# Remodelling a minibinder against human C11orf68

The target was human UPF0696 protein C11orf68.

Target sequence: EDGFTAEHLAAEAMAADMDPWLVFDARTTPATELDAWLAKYPPSQVTRYGDPGSPNSEPVGWIAVYGQGYSPNSGDVQGLQAAWEALQTSGRPITPGTLRQLAITHHVLSGKWLMHLAPGFKLDHAWAGIARAVVEGQLQVAKVSPRAKEGGRQVICVYTDDFTDRLGVLEADSAIRAAGIKCLLTYKPDVYTYLGIYRANRWHLCPTLYESRFQLGGSARGSRVLDRANNVELT

Starting minibinder sequence: DPEELKDRLERLLERIVELAERALRAIKEGNPDEAEELIIYAIMSAKLIIWITDDEEIKRRAERALELLKEALRAIEAGDPKKAEEILREVIEEVRRLIEELK

A model of the two together, with the target as the first chain:
Amino acid sequence: EDGFTAEHLAAEAMAADMDPWLVFDARTTPATELDAWLAKYPPSQVTRYGDPGSPNSEPVGWIAVYGQGYSPNSGDVQGLQAAWEALQTSGRPITPGTLRQLAITHHVLSGKWLMHLAPGFKLDHAWAGIARAVVEGQLQVAKVSPRAKEGGRQVICVYTDDFTDRLGVLEADSAIRAAGIKCLLTYKPDVYTYLGIYRANRWHLCPTLYESRFQLGGSARGSRVLDRANNVELT
Amino acid sequence: DPEELKDRLERLLERIVELAERALRAIKEGNPDEAEELIIYAIMSAKLIIWITDDEEIKRRAERALELLKEALRAIEAGDPKKAEEILREVIEEVRRLIEELK
């Protein structure tokens, strides 16, 4: 079933979540130390398993920056997962509205803008811009994957606290663009992640809620945002 | 980084073979629902390979395996398990050749 593919991807994500993270926490660390930290741990050089010659000798699951206003998610993830298991055996239809209602009911409302970049200067520069935006308060929390040996794209995740708050999600997109980021962004609510629902799933759900494309010389926002759930352009 | 990508690709390819072999067993045991689930997992593994590889030959062969897996799924849904078995055997053979080429 698509649940096995989601289970496989969830297991990979869980392994990264369980390994140590490299964290710059603005709640406890002066903002003036950010540039030194960024120089020490560029995501293109921090390796997943602590390769020789990298700045880290231990496995690193994620590199993260927490803003001054960051508060750990307090939603009822266990209740969400239990309700999801019950729903799957109930015979009721599973739709995007189902996932939205589960997220609201259990207060699992966070989501994230995602960007995928190849290792190197562009990735490190983009991450630095995002990290500064978090420390300066335009964004709340972000993380970036470390470098894998196979050289695939790395991902930057920029979190928002309520995917149902469309304005808040669009404001985060604007803050990302203000940091000079021009690549494709996709937005995924965390509810899909906690339930292990990825692109390929047996319910044909689309975990990507919004898609943002940079517009050269475009609107006041600097991007064109598509609502993938309703197939409606928002900008 | 080339070595790590090669290792990840090999693991995903080996997963496809394992899932396809289990699907064959499920079909022979008269359990088409289980076979469908296993084939769907194999499809998702093939899609991940296509996404992470930058090698055009590997991408092309993973796309072929993906199309064959979709055909096997359709055969099960159409109530033609013998056709699904033929397709799954072809997938296994093709993917094993690719694994050997990666060493």

All structures and binding outcomes described here were computational predictions, and none was measured in an experiment.

## 1. Lys47Tyr

Lys47Tyr, in the binder's second helix, left predicted binding as poor as that of the starting design. The model could not place either version reliably on the target, so trading a charged side chain for an aromatic one gave no contacts worth interpreting. The starting design remained the running best.

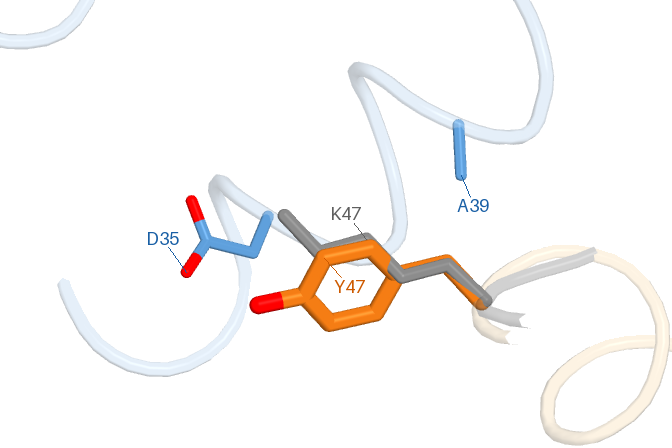
Lys47Tyr is shown with target Asp35 and Ala39, the old binder laid onto the new pose, with the old side chain gray, the new one orange and target residues blue. Each close-up shows one of several predicted models, with close polar atoms joined by dashes; the text counts only contacts that most of the models share.

## 2. Leu5Val, Met44Ile and Trp51Glu

Combining Leu5Val in helix 1 with Met44Ile and Trp51Glu in helix 2 did no better in silico. Two β-branched side chains and an acid in place of an indole still left the binding mode undefined, and the changes were dropped.

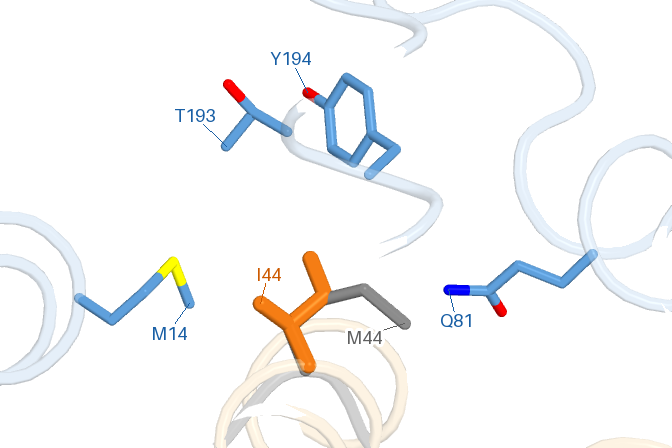
Met44Ile appears with target Met14, Gln81, Thr193 and Tyr194, the old binder superposed on the new pose.

## 3. Arg11Lys and Glu37Trp

With Arg11Lys in helix 1 and Glu37Trp in helix 2, the binder was no more likely to bind, by the model. The first change conserved a positive charge and the second added a large aromatic surface, but no convincing interface emerged. Neither was kept.

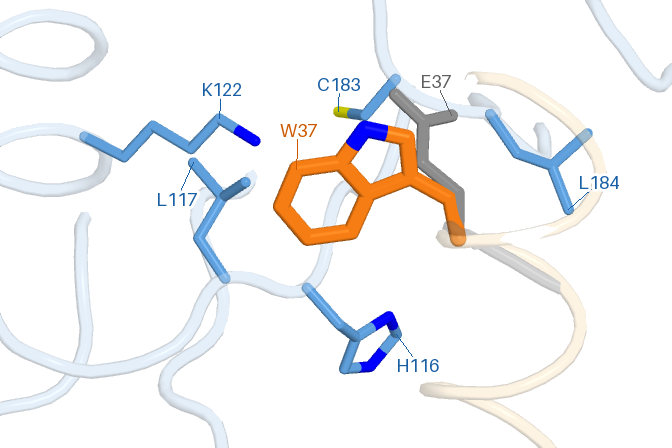
Glu37Trp is drawn with target His116, Leu117, Lys122, Cys183 and Leu184, the old binder overlaid on the new pose.

## 4. Arg8Leu, Ile43Arg, Met44Ile and Leu48Ile

This mutant joined Arg8Leu in helix 1 to Ile43Arg, Met44Ile and Leu48Ile in helix 2, and fared as poorly in silico as the start. Redistributing charge and aliphatic surface across both helices left its placement uncertain, so the running best stood.

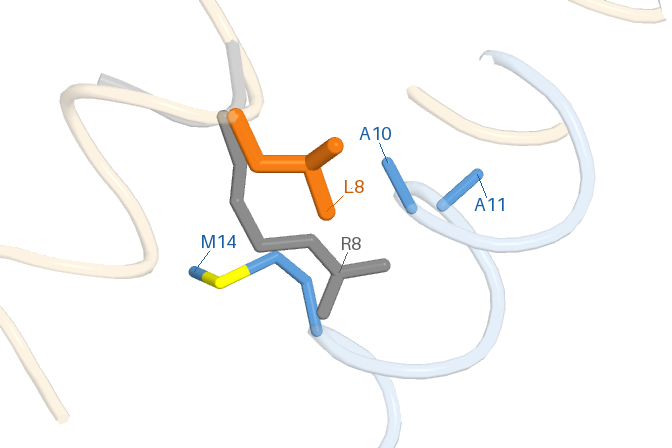
Arg8Leu is shown with target Ala10, Ala11 and Met14, the old binder superposed on the new pose.

## 5. Arg11Lys

Arg11Lys alone made no difference to the poor binding prediction. Exchanging one long, basic side chain for another in helix 1 altered little chemically, and the binder still had no settled orientation. The starting sequence was retained.

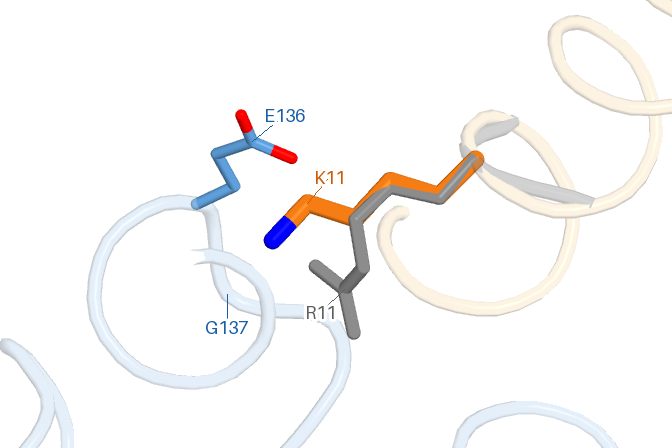
Arg11Lys appears with target Glu136 and Gly137, the old binder laid onto the new pose.

## 6. Arg8Leu, Arg15Leu, Lys47Tyr and Leu48Ile

Arg8Leu and Arg15Leu in helix 1, together with Lys47Tyr and Leu48Ile in helix 2, were predicted to improve binding greatly. A defined interface appeared where there had been none to trust. Binder Leu8 lay against target Phe4, Glu7 and His8, while binder Leu15, two turns along, covered target Ala11, Met14 and Ala15. On helix 2, Tyr47 nestled among target Gln81, Trp84, Glu85 and Leu195, hydrogen-bonding to the glutamate. Its neighbour Ile48 met target Glu7, Gly196 and Tyr198.

The leucines probably suited the largely nonpolar face of the target's N-terminal helix better than arginines, whose charges are costly to bury. Still, no single change could take the credit. Lys47Tyr had achieved nothing alone, Arg8Leu and Leu48Ile had not rescued mutant 4, and Arg15Leu had not been tested separately. All four were carried forward in the new running best.

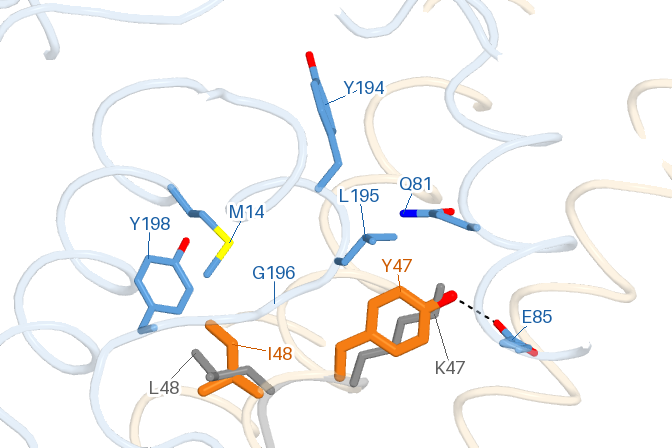
Lys47Tyr and Leu48Ile are shown with target Met14, Gln81, Glu85, Tyr194, Leu195, Gly196 and Tyr198, the old binder overlaid on the new pose.

## 7. Trp51Glu and Ile52Met

Trp51Glu and Ile52Met, at the end of helix 2, left predicted binding about level with the running best. Binder Trp51 had rested against target Trp84, Gln88, Gly196 and Trp203 and hydrogen-bonded to the Leu195 backbone. The glutamate instead contacted target Asn201, Arg202 and Trp203, forming a salt bridge with the arginine and a hydrogen bond to its backbone. Binder Met52 touched target Phe4, as the isoleucine had. Aromatic packing seemed to have been exchanged for polar contacts of similar worth, and the pair was not adopted.

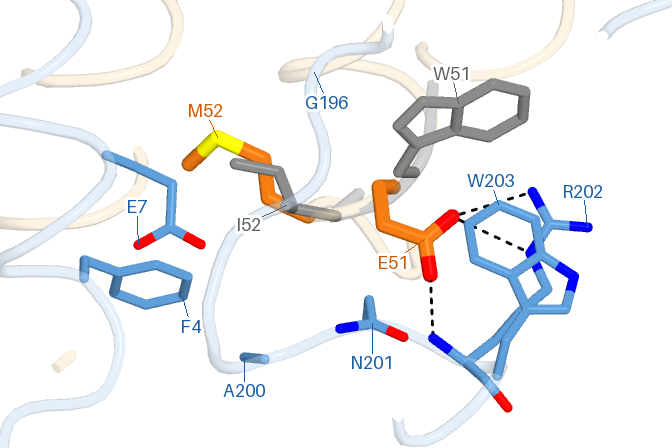
Trp51Glu and Ile52Met appear with target Phe4, Glu7, Gly196 and Ala200 through Trp203.

## 8. Glu18Arg and Ser45Ile

The mutant carrying Glu18Arg in helix 1 and Ser45Ile in helix 2 was far less likely to bind, by the model. The local contacts did not explain this. Binder Glu18 had lacked a steady partner, whereas the arginine lay on target Met18 and formed a salt bridge with Asp19. Binder Ile45 pressed against target Met14, which the serine had only grazed.

Farther away, however, binder Glu4 and Leu5 both lost contact with target Phe4. The bulkier isoleucine may have disturbed the seating of the target helix, though this mutant could not separate the two changes. It was discarded.

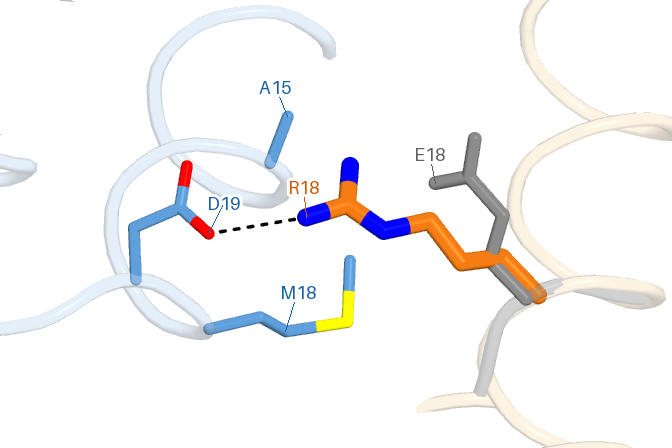
Glu18Arg is drawn with target Ala15, Met18 and Asp19.

## 9. Glu18Arg and Trp51Glu

Glu18Arg paired with Trp51Glu slightly outperformed the running best in silico. This time binder Arg18 only brushed target Ala15 and Asp19. Binder Glu51 gave up most of the tryptophan's packing but stayed against target Trp203, and again engaged both the charge and the backbone of target Arg202. Elsewhere, binder Leu12, Ile43 and Ile52 gained contacts with target Ala11, Gln81 and Glu7, respectively.

The same salt bridge had brought no net gain in mutant 7, so the small advance could be assigned only to the pair. The tolerance of Arg18 here also made Ser45Ile the likelier culprit in mutant 8. Both Glu18Arg and Trp51Glu entered the running best.

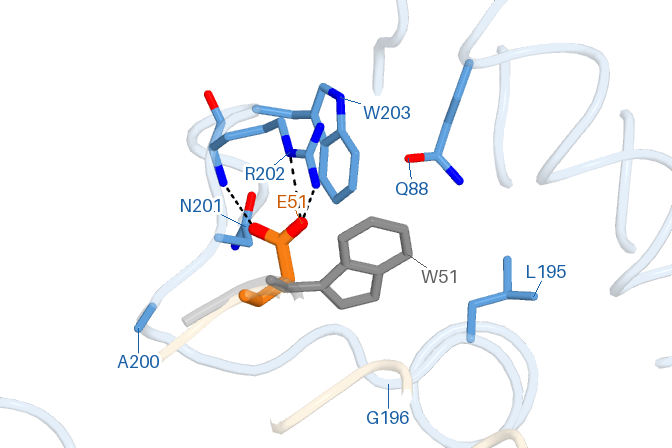
Trp51Glu is shown with target Gln88, Leu195, Gly196 and Ala200 through Trp203.

## 10. Arg11Lys and Leu19Ala

Two helix 1 changes, Arg11Lys and Leu19Ala, had little net effect on predicted binding. The lysine preserved the arginine's salt bridge with target Glu12 but lost its hydrogen bond to His8. The alanine scarcely reached target Met18, on which the leucine had rested. New hydrogen bonds, from binder Asp1 and Glu4 to the backbone of target Glu1 and from binder Glu4 to target His8, may have compensated. The running best was unchanged.

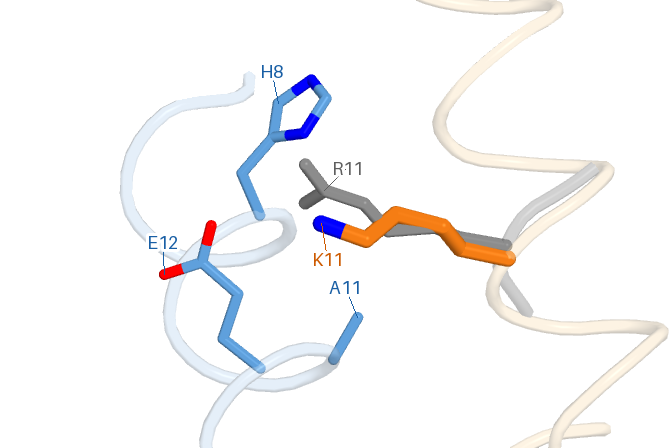
Arg11Lys appears with target His8, Ala11 and Glu12.

## 11. Glu37Trp

Glu37Trp, early in helix 2, left the binder about as likely to bind, by the model. The glutamate had made no persistent contact, while the indole reached target Ser74, Val77 and Tyr194. Meanwhile binder Leu12 lost touch with target Ala11, and binder Leu15 with target Ala15. Packing gained on one helix was perhaps paid for on the other, and the change was not kept.

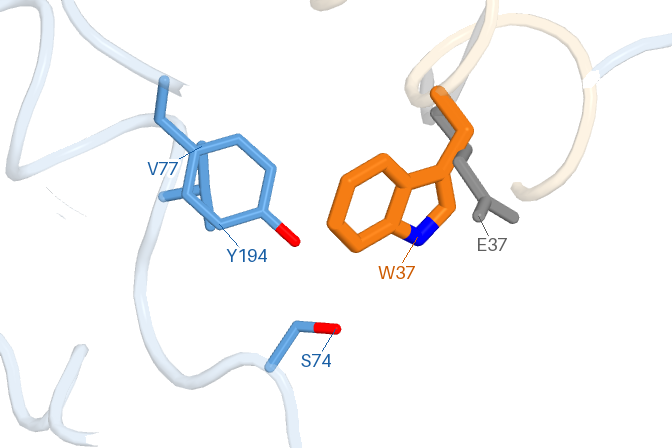
Glu37Trp is drawn with target Ser74, Val77 and Tyr194.

## 12. Glu37Trp, Ile43Arg and Thr53Leu

Glu37Trp and Ile43Arg in helix 2, with Thr53Leu in the following loop, roughly matched the running best in silico. The tryptophan found the same patch as before. Binder Arg43 maintained the isoleucine's contact with target Gln81 and added a salt bridge to target Glu85, while binder position 53 had no steady partner as either residue.

Helix 1 again gave something up: binder Arg11 lost its hydrogen bond to target His8, binder Leu12 left target Ala11, and binder Leu15 exchanged target Met14 for Ala11. These shifts may have cancelled any gain, and the mutant was set aside.

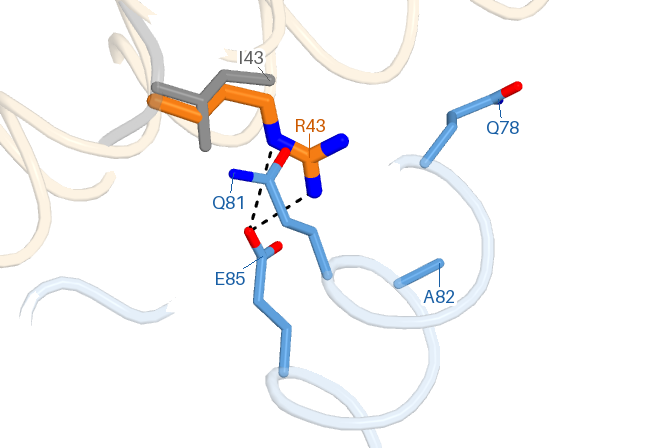
Ile43Arg is shown with target Gln78, Gln81, Ala82 and Glu85.

## 13. Leu15Val

Leu15Val, in helix 1, was predicted to impair binding slightly. The leucine had spanned target Met14 and Ala15, but the shorter valine reached only the methionine, and binder Met44 lost its own contact with that residue. A new salt bridge between binder Arg22 and target Asp19 apparently did not make up the difference. Leucine's longer reach, and perhaps its greater helix propensity, seemed to suit this site, and it stayed.

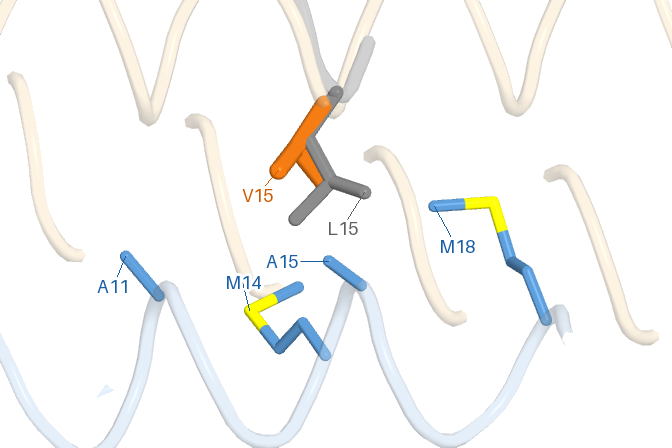
Leu15Val appears with target Ala11, Met14, Ala15 and Met18.

## 14. Ile43Arg

On its own, Ile43Arg in helix 2 made the binder slightly more likely to bind, by the model. Like the isoleucine, the arginine lay against target Gln81, but it also formed a salt bridge with target Glu85. The backbone of binder Ile40 gained a hydrogen bond to target Gln81, and binder Glu51 reached target Asn201, while binder Lys70 lost contact with target Glu85.

Charge pairing plausibly supplied the small benefit, but context mattered. The same change had not created an interface in mutant 4, and gave no net gain in mutant 12, where helix 1 shed contacts. Here it was kept.

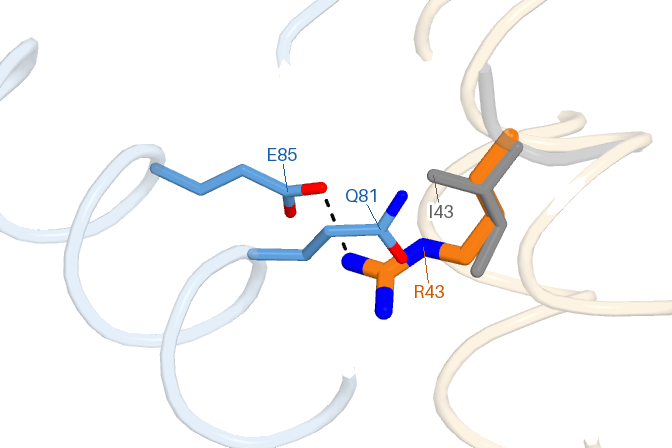
Ile43Arg is drawn with target Gln81 and Glu85.

## The final design and the target's preferences

Mutant 14 was the best design overall and far outperformed the start in silico, with a confidently modelled interface. It carried Arg8Leu, Arg15Leu, Glu18Arg, Ile43Arg, Lys47Tyr, Leu48Ile and Trp51Glu.

Final sequence: DPEELKDLLERLLELIVRLAERALRAIKEGNPDEAEELIIYARMSAYIIIEITDDEEIKRRAERALELLKEALRAIEAGDPKKAEEILREVIEEVRRLIEELK

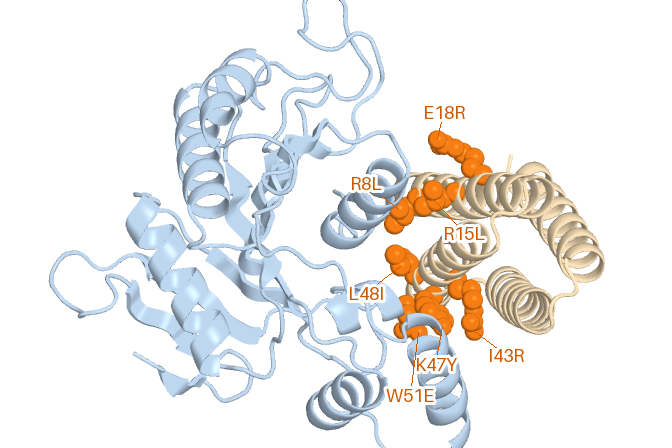
The whole final complex is shown with the target pale blue, the binder pale orange and the side chains that differ from the start as orange spheres.

The predictions favored a nonpolar stripe on binder helix 1, with leucines at 5, 8, 12, 15 and 19 following the target from Phe4 to Met18. On helix 2 they favored tyrosine at 47, offering a ring to target Trp84 and Leu195 and a hydrogen bond to Glu85, beside an aliphatic residue at 48 facing target Gly196 and Tyr198. The large gain came when binder positions 8, 15, 47 and 48 changed together, with the original Ile40, Tyr41 and Met44 filling out the final interface.

Around that core, the model preferred complementary charges: a basic residue at binder 11 for target Glu12, arginine at binder 43 for target Glu85 and, alongside binder Arg18, glutamate at binder 51 for target Arg202. Gains from such changes were slight at most. The predictions argued against shortening binder Leu15 and, less certainly, against bulk at binder 45, and they did not reward a tryptophan at binder 37, whose extra packing came with losses along helix 1.